Nanobody variants against the repressor AcnR

The target is AcnR, a helix-turn-helix transcriptional repressor from Alphaproteobacteria. The site is mostly helical, a hydrophobic patch bordered by charged side chains. All structures and changes in binding here come from prediction, not experiment.

Target sequence: MTNRRQDILDAALPIFVEKGYIGTTIADIRKASGATTGSIYHFFSGKPGLAIALWKDANALWISRAEARRQSRTPKEMVTTTVRGLMEWATANRNLFLFFEELRIRAHSDPELRPILDEIIHTHEAAAEIYRVWVAQGQVRDIEWPIASALIVGPAYDYLRKCGHMSDHSVAIDMLVENAWNSVIRDTN

Starting nanobody, numbered sequentially: QVQLVESGGGLVQAGGSLRLSCAASGLTLGLHRSGWFRQAPGKEREFVAAIDIFGSTNYADSVKGRFTISRDNSKNTQYLQMNSLKPEDTAVYYCAASRRIFSTDLGDLAYWGQGTQVTVSS

Modelled complex:
């Protein structure tokens, strides 16, 4: 097997980042990659298949970095580094963030993107298991993971969607990172 | 066509600092793994630092804690901040970038700059 499959992916990502998922055509990708339409459909089953492959590769890299960070860290350190890492990356890579955000949203309603939704669900199940350990250790509030996740990363995603175009994010990052941990600390009353 | 152009090299006394820049054209640097290598006279080119698409960094043991790699995607430029320089850091420093967008392997660095000289006097 040649590297043609990967050559197509490498050419596709900049186009998706520039034009978005909806705005990108197979013709754009054929032109950028030098691949034939037949070759693209052979490897990816069209535009949805390309987006799914890009999502899976990106998610695997992101997860491998998160796993490397977890081994010696307190729950507070894990929460704060996750939110800071997300916000620092997304503000520095706004169009890439917006492309992945488009895919996340569309995966809920577009059957052709369902494998992306399945991967999101799987990632949340893993995080829920870690959070349950912290609850059992008495380190965080005893709430369900969907609620905890919304408290921890929800404000960051909202800020990134609305204000990620601004030129200075340092105050917002510091505040939202601090508030992410404060949102799940255990009430001692 | 991809070009990587280094700048910021020069002569510095031991203990000093330098900041190298690498401007990219023909490639969106923030979508690739990129980094710095160096080559002293008569020696093999060696890894210094790298940064991936998500901003995760890694360093050679000999520079860890003294050198910092960073990237400014709005300028399509990566940087190497070199502090506490030693004569052993004397080398030509090369900017490099991967062909592959999710590369984790140094063997995928396909694009290289011409290099910039760093000389650290004792």
């Amino acid at each position: 097997m040649t590297n043609r499959r990967q050559d197509i992916l490498d050419a596709a990502l900049p186009i998706f980042v520039e034009k978005g998922y909806i705005g990108t055509t197979i013709a754009d990708i054929r032109k950028a990659s030098g691949a034939t339409t037949g070759s693209i459909y052979h490897f990816f089953s069209g535009k949805p298949g390309l987006a799914i492959a890009l999502w899976k590769d990106a998610n695997a890299l992101w997860i491998s970095r998160a796993e490397a960070r977890r081994q010696s860290r307190t729950p507070k350190e894990m929460v704060t580094t996750t939110v800071r890492g997300l916000m620092e990356w997304a503000t520095a890579n706004r169009n890439l963030f917006l492309f992945f955000e488009e895919l996340r949203i569309r995966a809920h309603s577009d059957p052709e993107l369902r494998p992306i939704l399945d991967e999101i669900i799987h990632t949340h199940e893993a995080a829920a298991e870690i959070y349950r350990v912290w609850v059992a250790q008495g380190q965080v509030r005893d709430i369900e993971w969907p609620i905890a996740s919304a408290l921890i990363v929800g404000p960051a995603y909202d800020y990134l969607r609305k204000c990620g175009h601004m030129s200075d994010h340092s105050v917002a990052i510091d505040m939202l990172v601090e508030n992410a941990w404060n949102s799940v600390i255990r009430d001692t009353n | 066509q991809v070009q990587l152009v280094e700048s910021g090299g020069g002569l510095v006394q031991a203990g000093g600092s330098l900041r190298l820049s690498c401007a990219a054209s023909g490639l969106t640097l923030g979508l690739h793994r990129s980094g710095w290598f160096r080559q002293a006279p008569g020696k093999e080119r060696e890894f210094v630092a790298a940064i991936d698409i998500f901003g995760s960094t890694n360093y050679a043991d000999s520079v860890k804690g003294r050198f910092t790699i960073s990237r400014d995607n709005s300028k399509n430029t990566q940087y190497l901040q070199m502090n506490s320089l030693k004569p052993e850091d004397t080398a030509v420093y090369y900017c490099a970038a991967s062909r592959r967008i999710f590369s984790t392997d140094l063997g995928d660095l396909a694009y290289w700059g011409q290099g910039t000289q760093v000389t650290v006097s004792s």

Initially, binder L31 in CDR1 lies against target L13, P14, V17 and L96. In CDR2, I53 meets target L96, and F54 sits among target A58, L61, W62, R65, W89 and F100. Framework N73 hydrogen-bonds to target A92 and N93. In CDR3, R100 pairs with target D7 and D10, I101 touches target D10 and L13, and F102 meets target L13, D57, A58 and L61. Every change is to the binder and is compared with the incumbent, the best design so far.

T28I/G30I/H32R/D52N scores far below the starting design, and the model cannot place it reliably. These CDR1 and CDR2 positions had little or no target contact, so lost contacts do not explain the result. Replacing G30 may strain its loop, but no change is isolated.

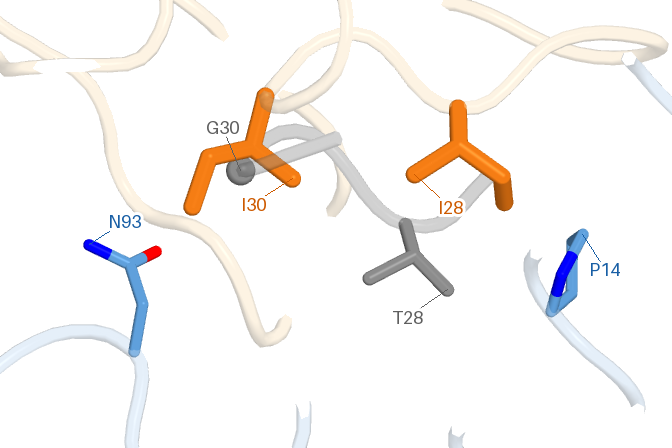
G30I and T28I near target P14 and N93, with old side chains gray, new ones orange and target residues blue. Here and below, any dashes link polar atoms that lie close in one sampled model; the text follows the consensus of the predictions, so the two can differ.

G30A/L31M/G55R/I101V is predicted to weaken binding greatly, and its placement is uncertain. It alters the hydrophobic contacts of L31 and I101 while replacing glycines beside target N93 and R65. An arginine near R65 could be repelled, though any of the changes might contribute.

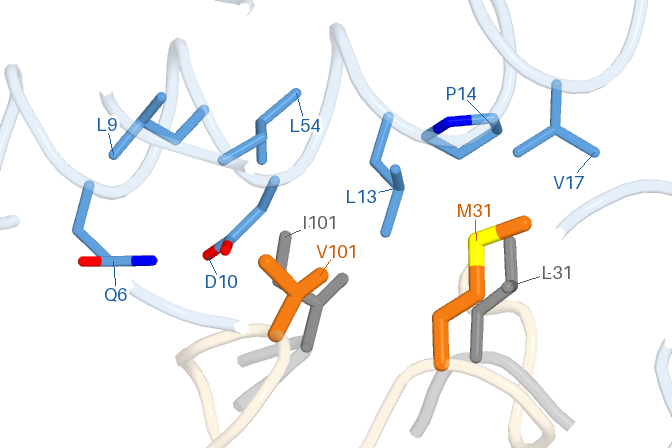
I101V and L31M with target D10, L13, P14 and V17.

T104P scores about level with the incumbent and is not kept. Proline, like threonine, only grazes target L61 from CDR3. Binder D52 gains a salt bridge to target R65 while binder R100 loses those to D7 and D10, shifts that may offset each other.

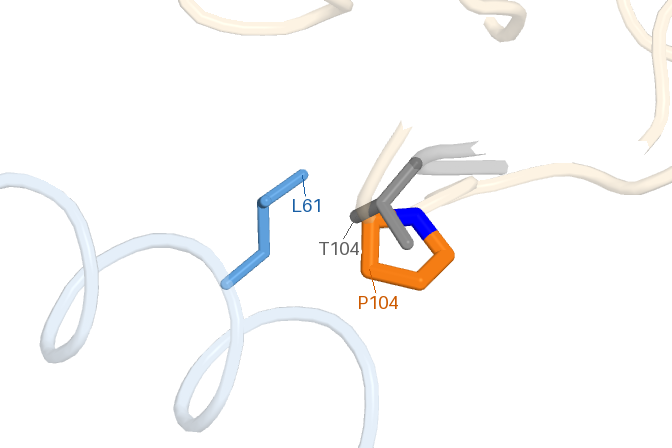
T104P beside target L61.

I53M underperforms in silico. Methionine keeps the backbone hydrogen bond to target W89 and the contact with L96, and binder F102 now reaches target L54. The contacts do not explain the loss; the stiffer, branched isoleucine may hold CDR2 better.

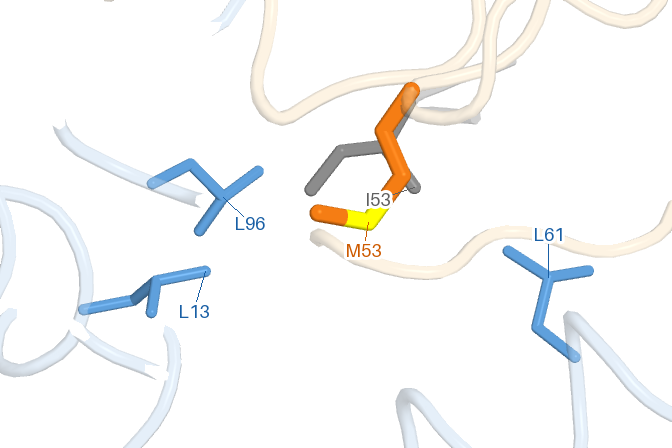
I53M with target L13, L61 and L96.

D52K/F54G/S56G/F102V gives a large predicted loss, with no dependable binding geometry. It removes both phenylalanine rings from the hydrophobic patch and puts a positive charge near target R65. Lost nonpolar burial and repulsion are both plausible causes.

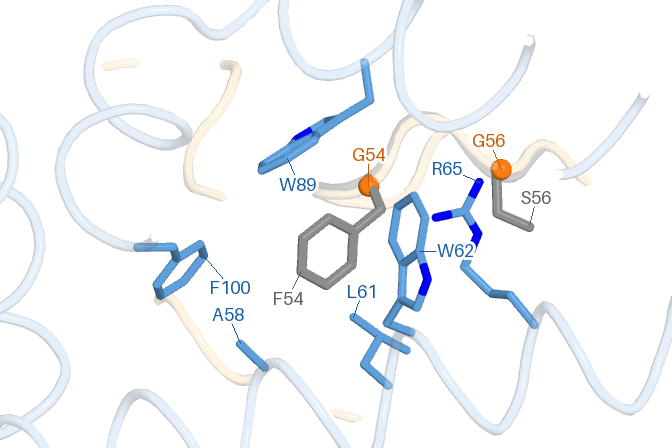
F54G and S56G laid onto the earlier pose, with target L61, W62, R65 and W89.

For D52F/I53F/F54V/G55H, the predicted effect is strongly negative and the complex is poorly defined. Valine probably cannot fill the space F54 occupied by target W62 and W89, while the new rings beside it may crowd CDR2.

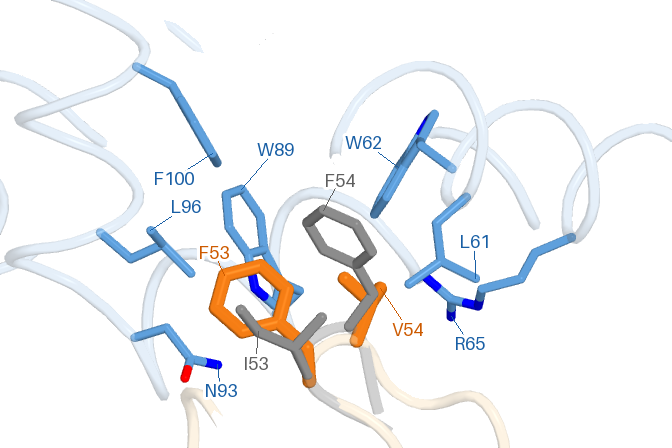
F54V and I53F laid onto the earlier pose, with target W62, W89 and L96.

G30D/L31Y/F54T/T104V scores below the incumbent. Y31 keeps the leucine's partners, and V104 settles against target L61. T54, however, retains only target L61 and W62, giving up A58, R65, W89 and F100. Target R65 gains a salt bridge from binder D52 but also a like-charged neighbor, binder R33. The shrunken contact at 54 is a likely cost, though not isolated.

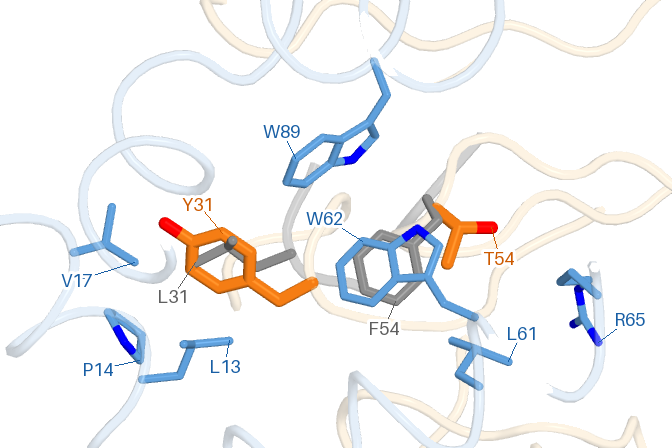
F54T and L31Y with target L13, V17, L61 and W62.

F54S/R100K/I101L/F102N underperforms by a wide margin in silico and finds no convincing placement. Lysine preserves the charge facing target D7 and D10, and leucine remains hydrophobic. Serine and asparagine, though, are small polar substitutes for rings that covered a largely nonpolar surface.

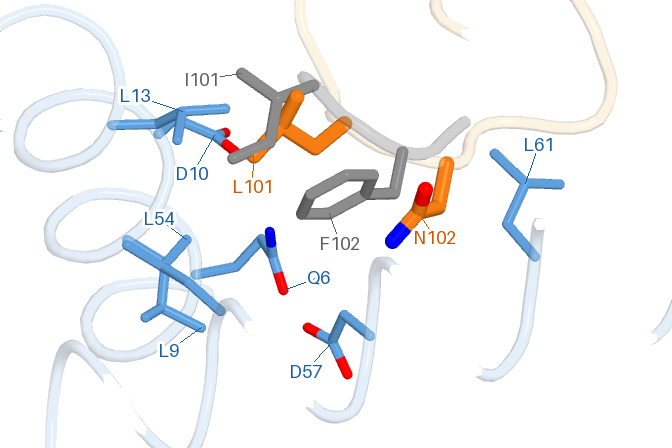
I101L and F102N laid onto the earlier pose, with target D10, L13, D57 and L61.

I101V is predicted to strengthen binding and becomes the incumbent. Valine keeps the backbone hydrogen bond to target D10 and the contacts with D10 and L13. Binder F102 now also reaches target L54 and F100, suggesting that one carbon fewer lets the neighboring ring seat more fully. The gain comes despite binder R100 losing its salt bridges. It also suggests that the earlier variant containing I101V suffered from its other changes.

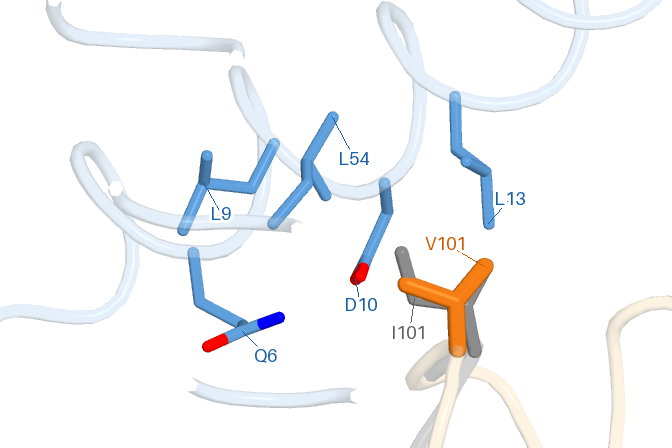
I101V with target L9, D10, L13 and L54.

H32A/D52R/V101L/F102Y scores far below the new incumbent, with no trustworthy pose. It enlarges both CDR3 residues that meet target L13 and turns a negative charge near target R65 into a positive one. Crowding or repulsion could be responsible.

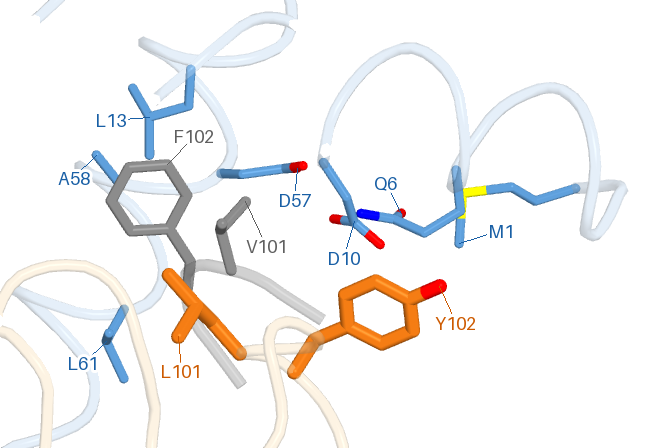
F102Y and V101L laid onto the earlier pose, with target D10, L13, D57 and L61.

F102Y alone brings a large predicted loss and leaves the placement unresolved. The phenylalanine was surrounded by target L13, L54, D57, A58, L61 and F100. Tyrosine adds only a hydroxyl, which needs room and a hydrogen-bond partner, and with this incumbent's loops it may lack them.

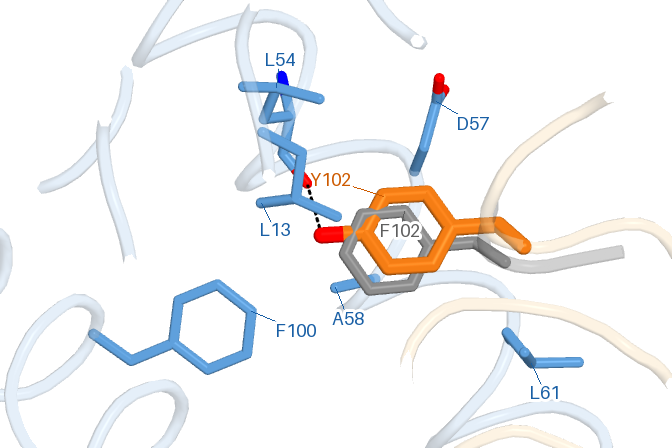
F102Y with target L13, L54, D57, A58, L61 and F100.

L31I/F54S/G55R/R99L is predicted to weaken binding sharply, and the model settles on no clear arrangement. Serine again strips the ring from beside target W62 and W89. The other changes reshape the contact with target L13, add positive charge near R65 and remove it near D10, so the causes cannot be separated.

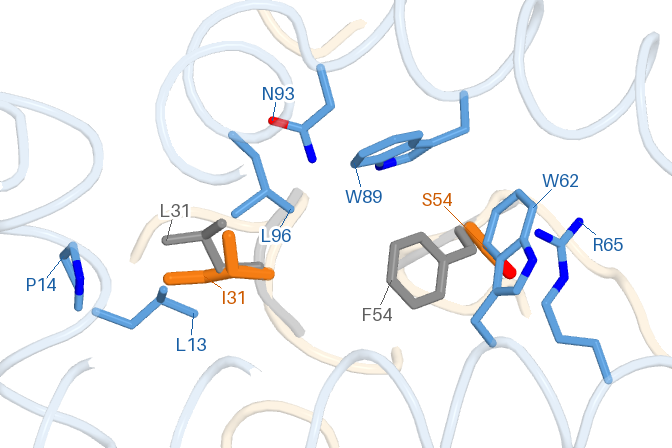
F54S and L31I laid onto the earlier pose, with target L13, P14, W62 and W89.

The predicted effect of F54Q/S56R/F102H/S103M is strongly negative, again without a reliable pose. Glutamine and histidine retain some bulk but are more polar than the phenylalanines, so size alone may not satisfy this patch. The new R56 also replaces a serine that touched target R65.

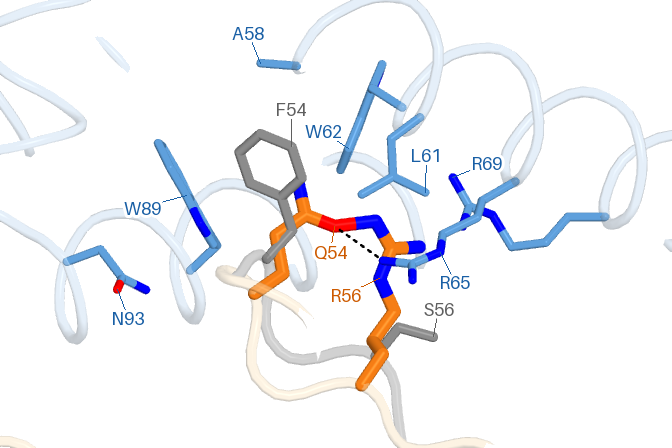
F54Q and S56R with target L61, W62, R65 and W89.

L31P/I53P/F54W/T104R falls far below the incumbent in silico. W54 keeps the phenylalanine's neighbors and hydrogen-bonds to the backbone of target A58, while R104 meets target A60 and L61. But P31 touches only target L13, P53 trades L96 for L61, and binder F102 shifts from target L54 to L96. The prolines may distort their loops, so tryptophan cannot be judged separately.

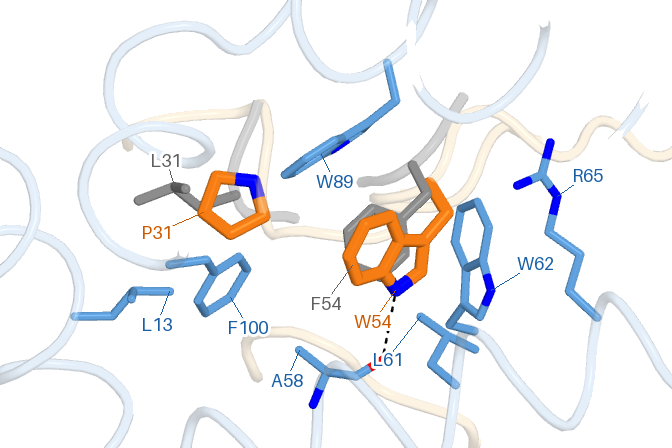
F54W and L31P with target L13, A58, W62 and W89.

H32G/R33L/F102Y/T104L outperforms the incumbent in silico and replaces it, with V101 retained. Y102 keeps the ring's contacts except target F100, and hydrogen-bonds to the backbone of target L54. L104 rests against target L61, which threonine only skimmed. Binder F54 loses target A58, and binder S56 eases away from R65. Positions 32 and 33 make no lasting target contact before or after, but may alter loop shape or local charge. Since F102Y alone was a large predicted loss, the accompanying changes perhaps let the hydroxyl find a partner. The gain belongs to the combination.

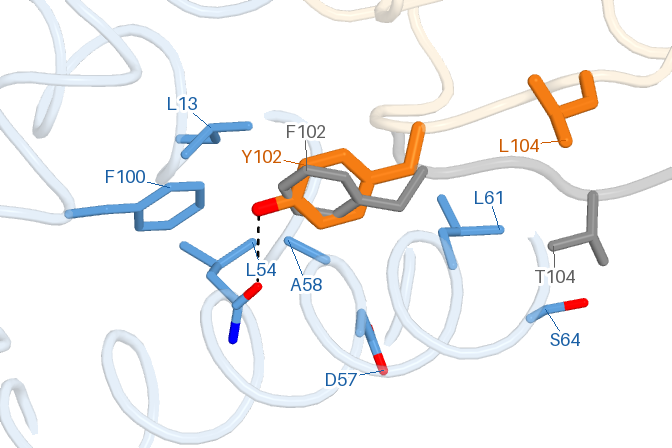
F102Y and T104L with target L13, L54, D57 and L61.

L31M gives a predicted loss. Methionine still meets target L13, P14 and V17 but no longer L96, although binder Y102 gains target F100. Branched leucine seems to bridge this surface better than a slender, flexible chain.

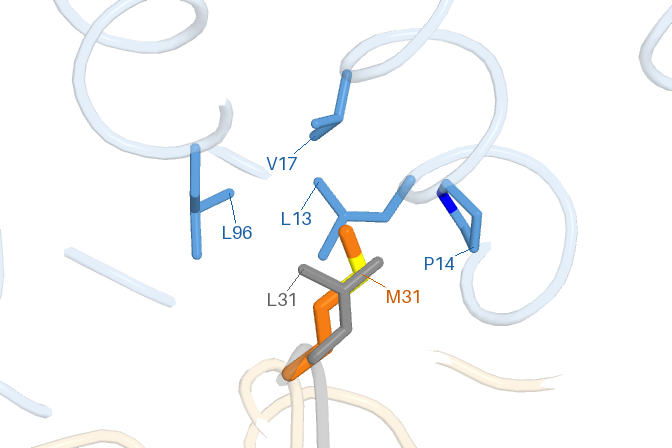
L31M with target L13, P14, V17 and L96.

L31K/F54K/S56T/Y102A scores far below the incumbent and cannot be positioned with confidence. Lysines replace residues that covered hydrophobic surface, one next to target R65, and alanine removes both the ring and the hydroxyl at 102. Each could plausibly be costly.

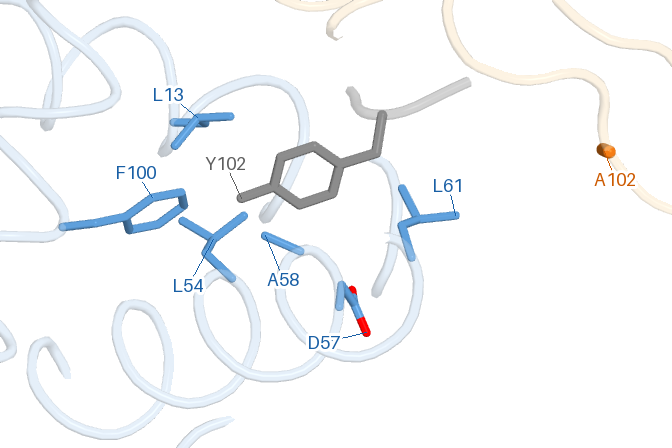
Y102A laid onto the earlier pose, with target L13, L54, D57 and L61.

The best design carries H32G/R33L/I101V/F102Y/T104L. It scores far above the start, and its predicted interface is moderately confident.

Final sequence: QVQLVESGGGLVQAGGSLRLSCAASGLTLGLGLSGWFRQAPGKEREFVAAIDIFGSTNYADSVKGRFTISRDNSKNTQYLQMNSLKPEDTAVYYCAASRRVYSLDLGDLAYWGQGTQVTVSS

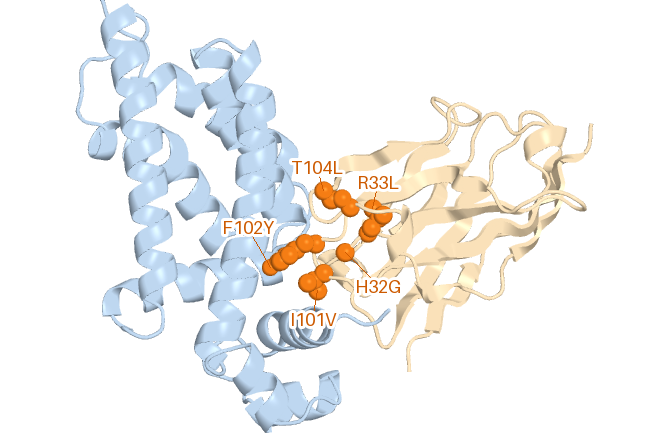
The final complex, with the target pale blue, the binder pale orange and side chains that differ from the start as orange spheres.

The predictions favor a binder that covers the hydrophobic patch with two rings: F54 against target L61, R65 and W89, and an aromatic at 102 against target L13, L54, D57, A58 and L61. Tyrosine at 102 is favored only alongside G32, R33L and L104, the last adding nonpolar contact with target L61. Branched aliphatic residues complete the surface, with leucine at 31 and isoleucine at 53 on target L96, each preferred to methionine, and compact valine at 101 by target D10 and L13.

At the rim of the final model, binder R99 pairs with target D7 and D10, binder R100 with D10, and binder N73 hydrogen-bonds to target A92 and N93. The salt bridges shift between variants and appear less decisive than the hydrophobic fit. The predictions discourage small or strongly polar residues at 54 and 102, new positive charge near target R65, and prolines at 31 and 53, though these cautions rest on variants with several changes at once.